Nanobody variants against the toxin RelG

The target was the bacterial toxin RelG, with the sequence: MAEYKVYFRESVEKDFSTIPKKDLQKILRRIAALPEDPRPQRHEKLTGQERYRIRQGRYRIVYSIQDKELTVWVVKVGHRKDIYR

The starting nanobody, numbered sequentially along its chain like the target, was: EVQLVESGGGLVQPGRSLTLSCAASGFLSDNFVYGWYRQAPGKQRELVAAIADGRTKYADSVKGRFTISRDNAKNSIYLQMNSLRPEDTALYYCAKGIYLRREGLFFWDLLYWGQGTQVTVSS

A model of the two together, with the target as the first chain:
Amino acid sequence: MAEYKVYFRESVEKDFSTIPKKDLQKILRRIAALPEDPRPQRHEKLTGQERYRIRQGRYRIVYSIQDKELTVWVVKVGHRKDIYR
Amino acid sequence: EVQLVESGGGLVQPGRSLTLSCAASGFLSDNFVYGWYRQAPGKQRELVAAIADGRTKYADSVKGRFTISRDNAKNSIYLQMNSLRPEDTALYYCAKGIYLRREGLFFWDLLYWGQGTQVTVSS
């Protein structure tokens, strides 16, 4: 079974820079699990696209899945209140 | 749960070679950077070598003497240490971090590491 490869958009580097180191490490661990299980038990599928959201504490990780290409793109990481924008 | 178990440390004479092994509890993945760090008494932990997705990186102090490799079939990472010197004496840690891809850049942050294996280079 081929493993998904994880990519991130350039804008996500900015998202990471605003997150305390302790929280960022937990977020990175959640992202690191996506290659083996891109649709984990507590994911939410967002309306209109192959976009998904998972939680880590008060943060949300928004990503897309391209099953044909076996890729996961992390597109936004942010505090719950900020991610809806 | 991720575990990394180092082995292969010991006492060796200067100029000799030693191979460190790191067994991972799960399959090795191209989405991770695997590496070796070391810490000598009273010093900060420093990167020794890292490997990710066919790329390697070495600290200047070990370049040309140490080689990192991985064996996916055995879920293991190795550090071949040649021409050992007393200053290589340290506790060596295997480490695993996420490998983030963007336009040829990679970034890693250490997510997991083992308890370490001691390497002592002395006459």
């Amino acid at each position: 079974m081929a493993e998904y490869k994880v990519y991130f958009r350039e804008s996500v580097e900015k998202d990471f820079s605003t997150i305390p180191k302790k929280d960022l490490q937990k977020i990175l661990r959640r992202i690191a699990a996506l290659p083996e299980d891109p649709r984990p038990q507590r994911h939410e599928k967002l309306t209109g696209q192959e976009r998904y959201r998972i939680r880590q504490g008060r943060y949300r990780i928004v990503y897309s899945i391209q099953d044909k290409e076996l890729t996961v793109w992390v597109v936004k990481v942010g505090h719950r209140k900020d991610i809806y924008r | 749960e991720v575990q990394l178990v180092e082995s292969g440390g010991g006492l060796v004479q200067p100029g000799r070679s030693l191979t460190l092994s790191c067994a991972a509890s799960g399959f090795l993945s191209d989405n991770f950077v695997y590496g070796w760090y070391r810490q000598a008494p009273g010093k900060q932990r420093e990167l020794v070598a890292a490997i990710a997705d066919g790329r390697t990186k070495y600290a200047d102090s070990v370049k040309g003497r140490f080689t990192i490799s991985r064996d996916n079939a055995k879920n293991s990472i190795y550090l071949q240490m040649n021409s050992l010197r007393p200053e290589d004496t340290a506790l060596y840690y295997c480490a695993k971090g996420i490998y983030l891809r963007r336009e040829g850049l990679f970034f890693w942050d250490l997510l997991y590491w083992g308890q370490g294996t001691q390497v002592t280079v002395s006459s």

All structures and outcomes here are computed predictions, not measurements, and real binding may differ.

After D109E, in CDR3, the binder showed a predicted gain in affinity over the starting design. The start could not be placed reliably on RelG, whereas Glu109 formed a salt bridge with target Lys21, hydrogen-bonded to Gln25 and rested against Leu28. Its extra methylene may have brought the carboxylate within reach of those polar partners. This mutant became the current lead.

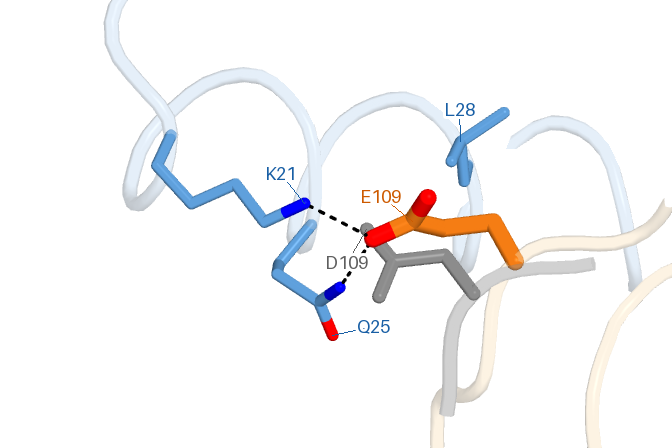
D109E beside target Lys21, Gln25 and Leu28, with the old side chain in gray, the new one in orange and target residues in blue. Each close-up shows one of several predicted models, with close polar atoms joined by dashes; the text follows the consensus of the predictions, so the two can differ.

What L111I produced was essentially unaltered predicted binding. Like leucine, isoleucine at this CDR3 position lay against the target's helical Leu28 and Arg29, and its backbone hydrogen-bonded to Arg29. Elsewhere, binder Ile98 lost touch with target Ala32 and binder Arg101 with target Lys5, at no evident cost. The current lead kept Leu111.

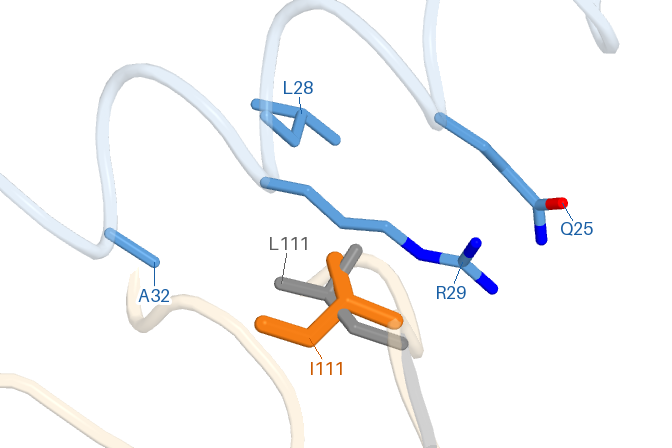
L111I with target Gln25, Leu28, Arg29 and Ala32.

The R101D mutant, built from the current lead, was predicted to be a far weaker binder. Arg101 in CDR3 had lain along target Lys5 and Tyr7, despite the lysine's like charge, and had hydrogen-bonded to the backbone of Val6 and, through its own backbone, to that of Phe8. With aspartate, no dependable binding mode emerged. An acid might seem a good partner for lysine, but this one was probably too short to replace arginine along the strand.

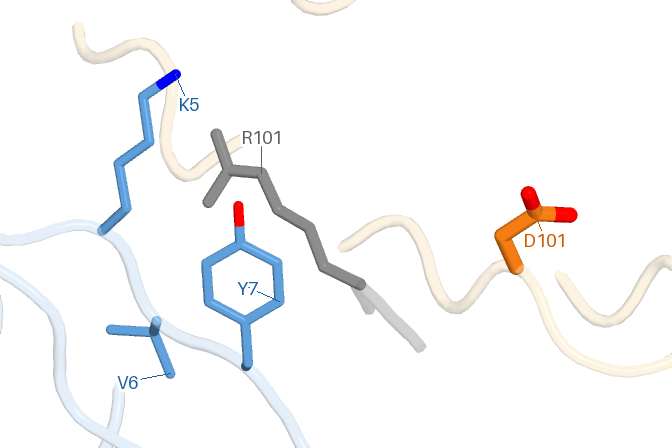
R101D laid onto the earlier design's pose, with target Lys5, Val6 and Tyr7.

Carrying L111H, the modelled complex appeared less stable than that of the current lead. Leucine had leaned on target Leu28 and Arg29, and with histidine the binder's placement became uncertain. Since isoleucine had been tolerated, the position seemed to prefer an aliphatic side chain to a more polar ring.

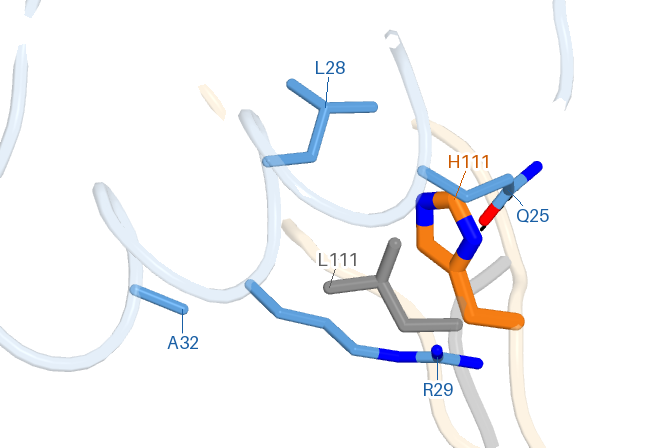
L111H near target Gln25, Leu28, Arg29 and Ala32.

After E109Y, computed affinity rose above that of the current lead. The polar links to target Lys21 and Gln25 gave way to a tyrosine ring seated against Phe16, Leu24 and Leu28. Binder Leu100 also reached target Glu13, while binder Arg101 lost its backbone bond to target Phe8. Covering this nonpolar helical patch was apparently worth more than the salt bridge. Tyr109 was carried forward.

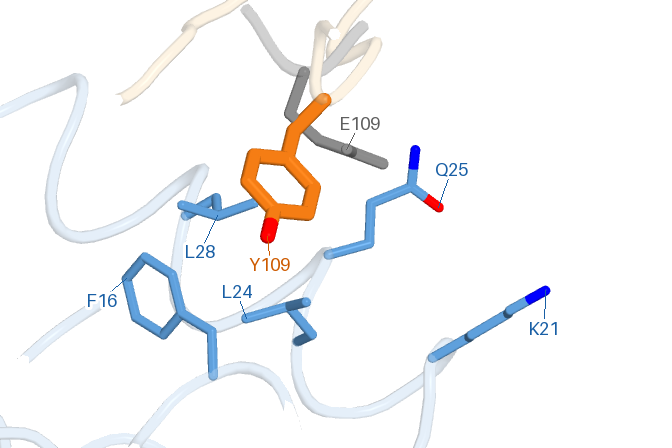
E109Y among target Phe16, Lys21, Leu24, Gln25 and Leu28.

What S29N produced, in CDR1, was much weaker predicted binding than the current lead's. Serine had hydrogen-bonded to Glu3 in a target loop, and asparagine merely rested against that residue. Binder Tyr109 also lost its contact with target Phe16. The longer amide may have missed the geometry of the hydroxyl's bond and nudged the rest of the interface.

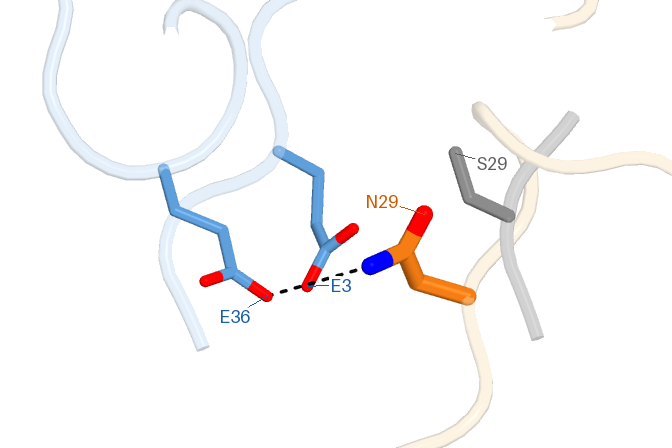
S29N with target Glu3 and Glu36.

The Y109V mutant was built from the current lead and was predicted to bind about equally well. Valine kept the contact with target Leu28 but did not reach Phe16 or Leu24, and binder Leu100 parted from target Glu13. This suggested that an uncharged, hydrophobic side chain beside Leu28 mattered more than covering the whole patch. Tyr109 stayed.

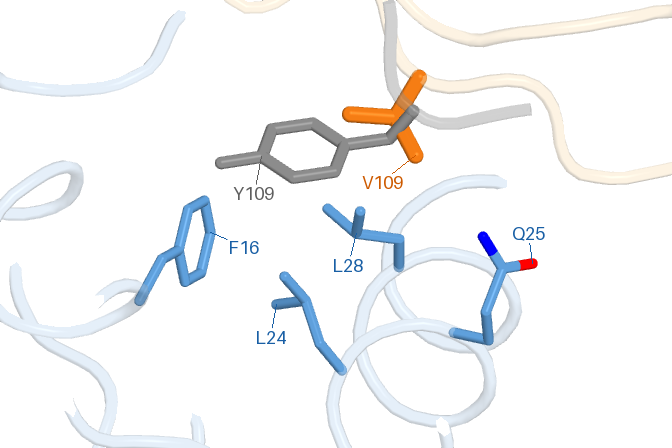
Y109V with target Phe16, Leu24, Gln25 and Leu28.

Carrying Y99L/F107S, both in CDR3, the modelled complex appeared far more stable than that of the current lead. Neither aromatic residue had made a lasting contact with RelG; Leu99 only grazed target Phe8, and Ser107 had no consistent partner. Nearby, however, binder Arg102 now lay against target Lys5 and Tyr7 and hydrogen-bonded to the backbone of Val6, while binder Leu100 left target Glu13. The loop may have settled differently with less bulk, though neither substitution could be credited alone. The double mutant became the current lead.

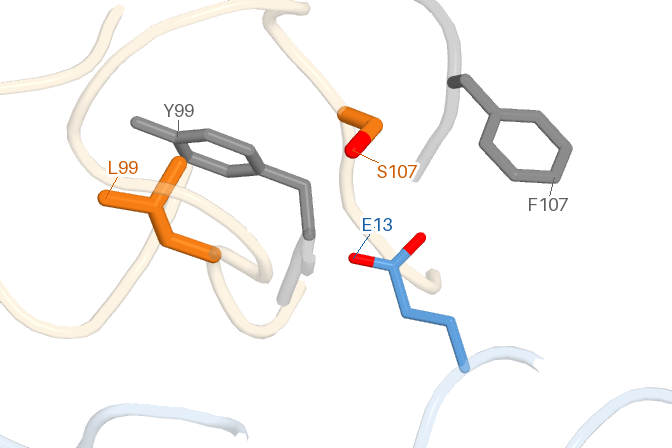
Y99L/F107S with target Glu13.

After S29F/R102K, the binder showed a large predicted loss in affinity relative to the current lead. Ser29 had bonded to target Glu3, and Arg102 had engaged the strand from Lys5 to Tyr7, but the mutant had no trustworthy position on RelG. Lysine keeps arginine's charge without its flat, hydrogen-bonding guanidinium group, and phenylalanine has no hydroxyl, so either change could have contributed.

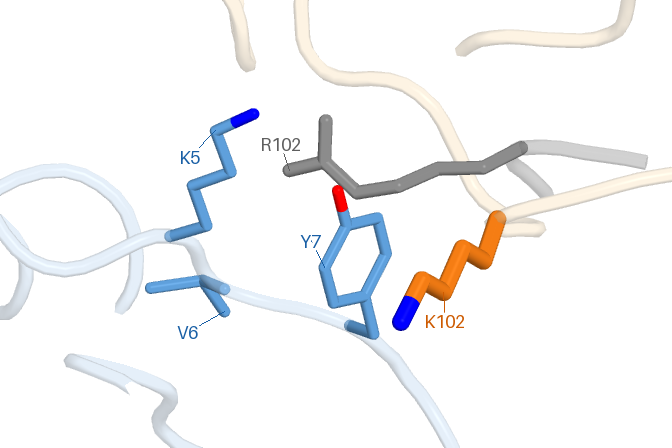
R102K beside target Lys5, Val6 and Tyr7.

What R101Y/Y109F produced was weaker computed binding. In the current lead, Arg101 formed a salt bridge with Glu13 on a target helix; Tyr101 instead hydrogen-bonded to that glutamate and lay against it. Phe109 met target Phe16, Leu24 and Leu28 just as tyrosine had. The lost charge pair was therefore the likelier cause, although the substitutions were not tested separately.

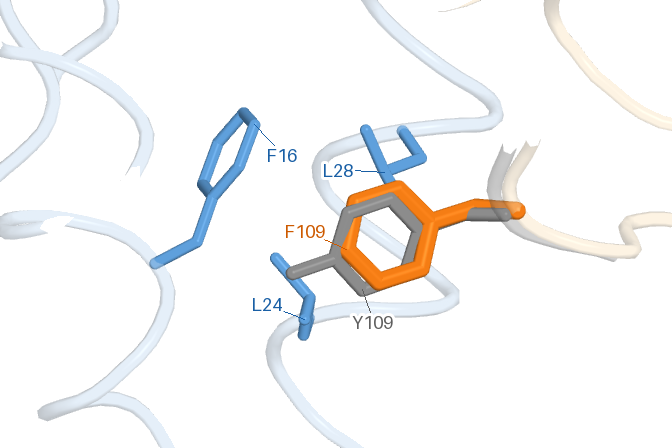
Y109F with target Phe16, Leu24 and Leu28.

The Y109M mutant was predicted to be neither appreciably stronger nor weaker than the current lead. Methionine covered the same target residues, Phe16, Leu24 and Leu28, and binder Leu100 regained its contact with target Glu13. As with valine, neither a ring nor a hydroxyl seemed necessary on this nonpolar surface. The current lead retained tyrosine.

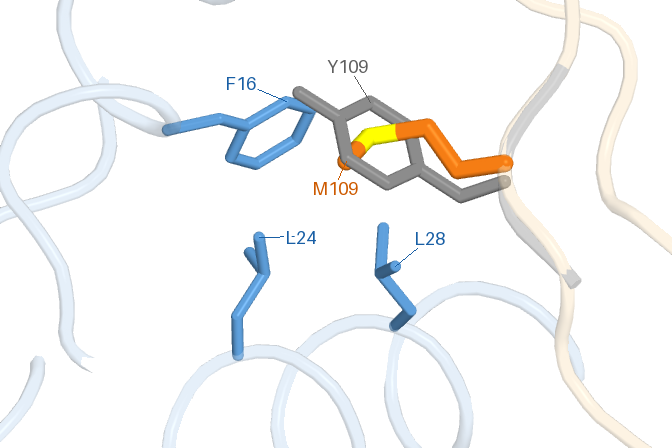
Y109M beside target Phe16, Leu24 and Leu28.

Carrying N31S, in CDR1, the computed complex appeared much less stable than that of the current lead. Asn31 had hydrogen-bonded to the target backbone at Tyr4 and Val6 while nestling against Lys5 and Pro35. Serine kept only the bond to Val6. An amide can donate and accept hydrogen bonds through separate atoms, which suits an exposed stretch of backbone, and the shorter hydroxyl probably could not span it.

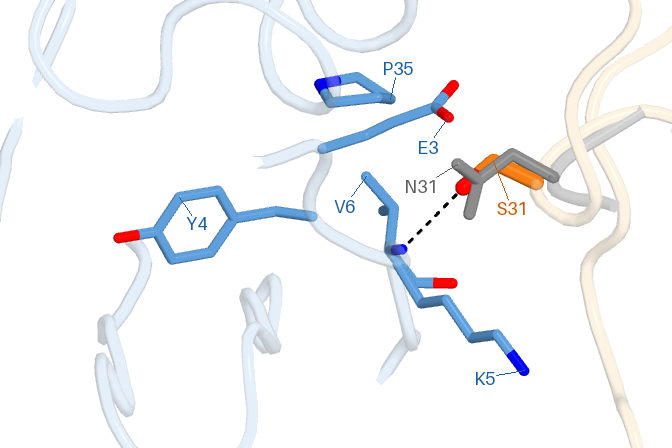
N31S with target Glu3, Tyr4, Lys5, Val6 and Pro35.

After S29F alone, expected affinity fell far below that of the current lead. The ring touched target Glu3 and Glu36 but could not supply serine's hydrogen bond to Glu3. In CDR3, Arg101 left its salt bridge with target Glu13 and took over the contacts that binder Arg102 had made with target Lys5 and Val6. A bulky nonpolar group seemed ill suited to this acidic spot, and it was damaging even without R102K.

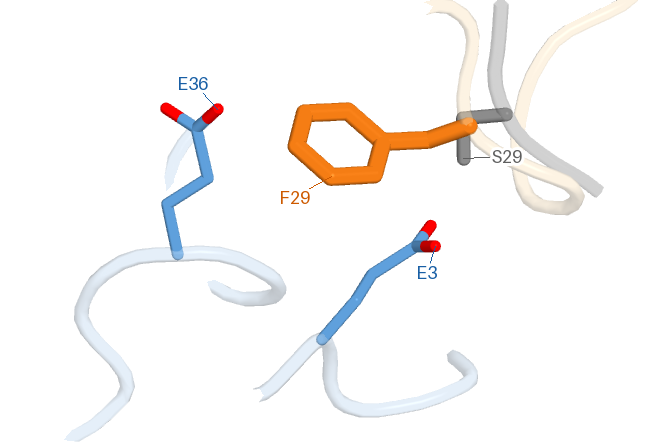
S29F with target Glu3 and Glu36.

What F32T/R102E produced was far weaker predicted binding than the current lead's. Phe32 in CDR1 had covered target Ala32, and Arg102 had lain along target Lys5 and Tyr7, bonded to the Val6 backbone. No reliable arrangement was found for the mutant. Glutamate removed the like charge beside Lys5 but could not donate arginine's hydrogen bond, while threonine offered less nonpolar surface. Their shares of the loss remained unknown.

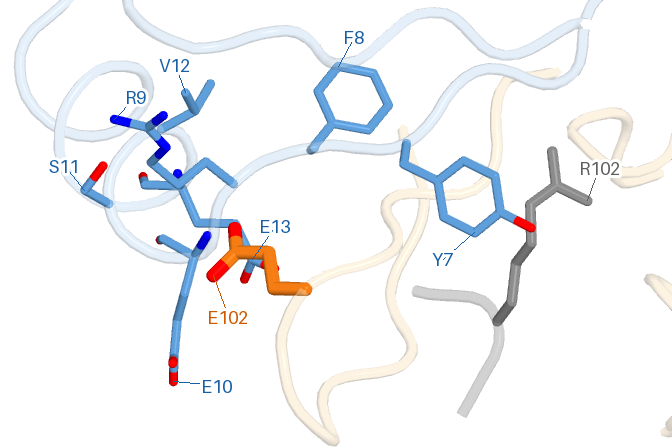
R102E laid onto the earlier design's pose, with target Tyr7 through Glu13.

The S29K/I98N mutant, built from the current lead, was by far the weaker binder in the prediction. Lys29 traded serine's hydrogen bond to target Glu3 for simple contact and a salt bridge with Glu36. In CDR3, Ile98 had sat against target Phe8, Ile31 and Ala32, whereas Asn98 turned to Leu28 and bonded to its backbone. Binder Arg101 again abandoned target Glu13 and replaced Arg102 at the strand. The new polar bonds apparently did not repay what was lost at the two sites.

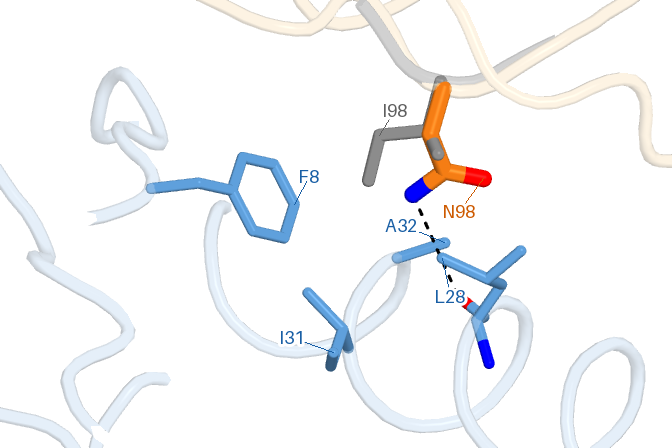
I98N among target Phe8, Leu28, Ile31 and Ala32.

Carrying I98F, the modelled complex appeared less stable than that of the current lead. Phenylalanine kept isoleucine's contacts with target Phe8, Ile31 and Ala32 and added Val6 and Leu28, but binder Arg102 no longer rested on target Lys5. The broader contact did not itself explain the decline; the ring may have been too bulky to fit without disturbing the loop.

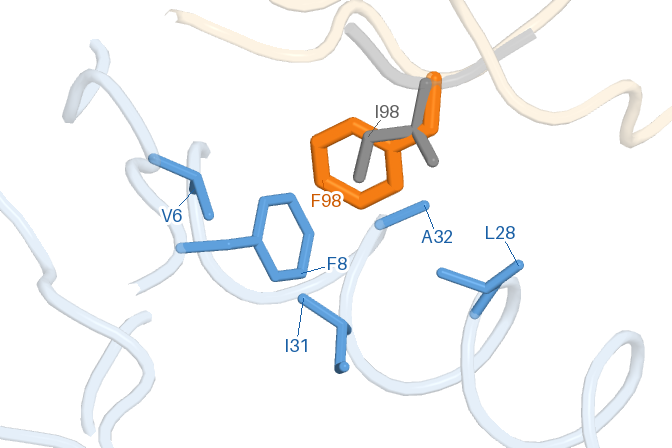
I98F among target Val6, Phe8, Leu28, Ile31 and Ala32.

After L110D/L111D, in CDR3, the binder showed a steep predicted loss in affinity relative to the current lead. Position 110 lost its backbone hydrogen bond to target Gln25 and scarcely reached that residue. Asp111 kept the backbone bond to target Arg29 and added a salt bridge with it, but gave up Leu28. Elsewhere, binder Asp53 paired with target Lys5, while binder Ile98, Arg101 and Arg102 lost contacts with target Phe8, Glu13 and Lys5, respectively. Adjacent acids beside a partly nonpolar helix probably shifted CDR3, at a cost the new salt bridges could not offset.

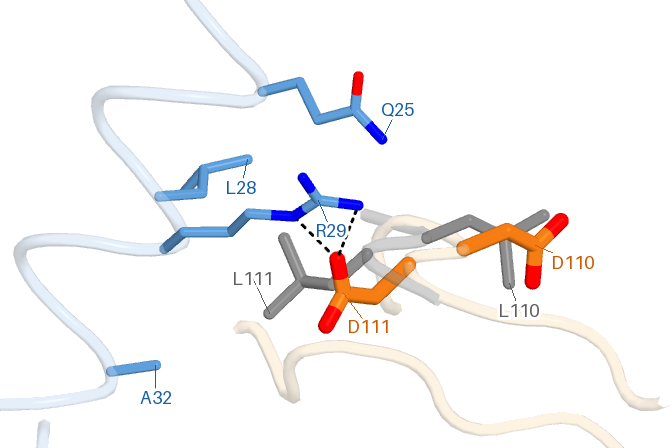
L110D/L111D with target Gln25, Leu28, Arg29 and Ala32.

The best design overall was Y99L/F107S/D109Y relative to the start. It was predicted to bind far better than the starting nanobody, with a confidently modelled interface, and its sequence was: EVQLVESGGGLVQPGRSLTLSCAASGFLSDNFVYGWYRQAPGKQRELVAAIADGRTKYADSVKGRFTISRDNAKNSIYLQMNSLRPEDTALYYCAKGILLRREGLFSWYLLYWGQGTQVTVSS

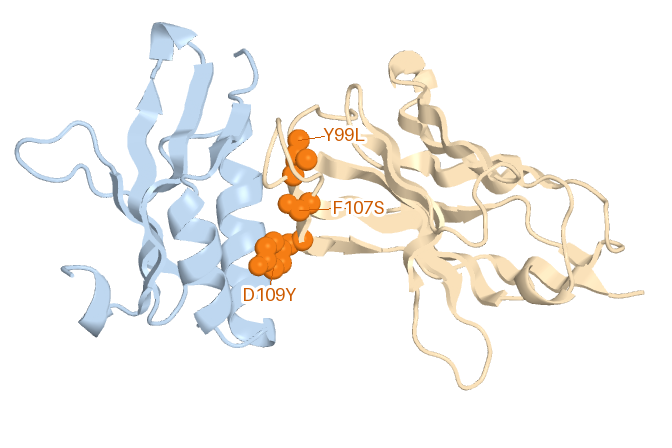
The whole final complex, with RelG in pale blue, the nanobody in pale orange and the side chains that differ from the start as orange spheres.

Taken together, the predictions favored a binder that brought hydrophobic side chains to RelG's helices. Binder position 109, facing target Phe16, Leu24 and Leu28, did about equally well with tyrosine, methionine or valine, and less well with an acid. Position 111 suited leucine or isoleucine against target Leu28 and Arg29, and position 98 preferred isoleucine to the larger phenylalanine against target Phe8, Ile31 and Ala32. Binder Phe32, Tyr112 and the Leu110 backbone completed this face on target Ala32, Arg29 and Gln25, respectively, and binder Leu100 rested on target Phe8, though none of these was varied alone.

Toward the target's N-terminus, the predictions favored precisely fitting polar groups on the binder: the small hydroxyl of Ser29 for Glu3, the amide of Asn31 for the Tyr4 and Val6 backbone, Arg102 along Lys5 to Tyr7, and Arg101 paired with Glu13. They also preferred Leu99 and Ser107, as a pair, to the original aromatics, despite little direct contact. They argued against enlarging binder Ser29, shortening Asn31, putting histidine at 111 or introducing acids along the contacting stretch of CDR3. Mutants that gained a salt bridge while surrendering hydrophobic contacts and established hydrogen bonds were predicted to bind worse.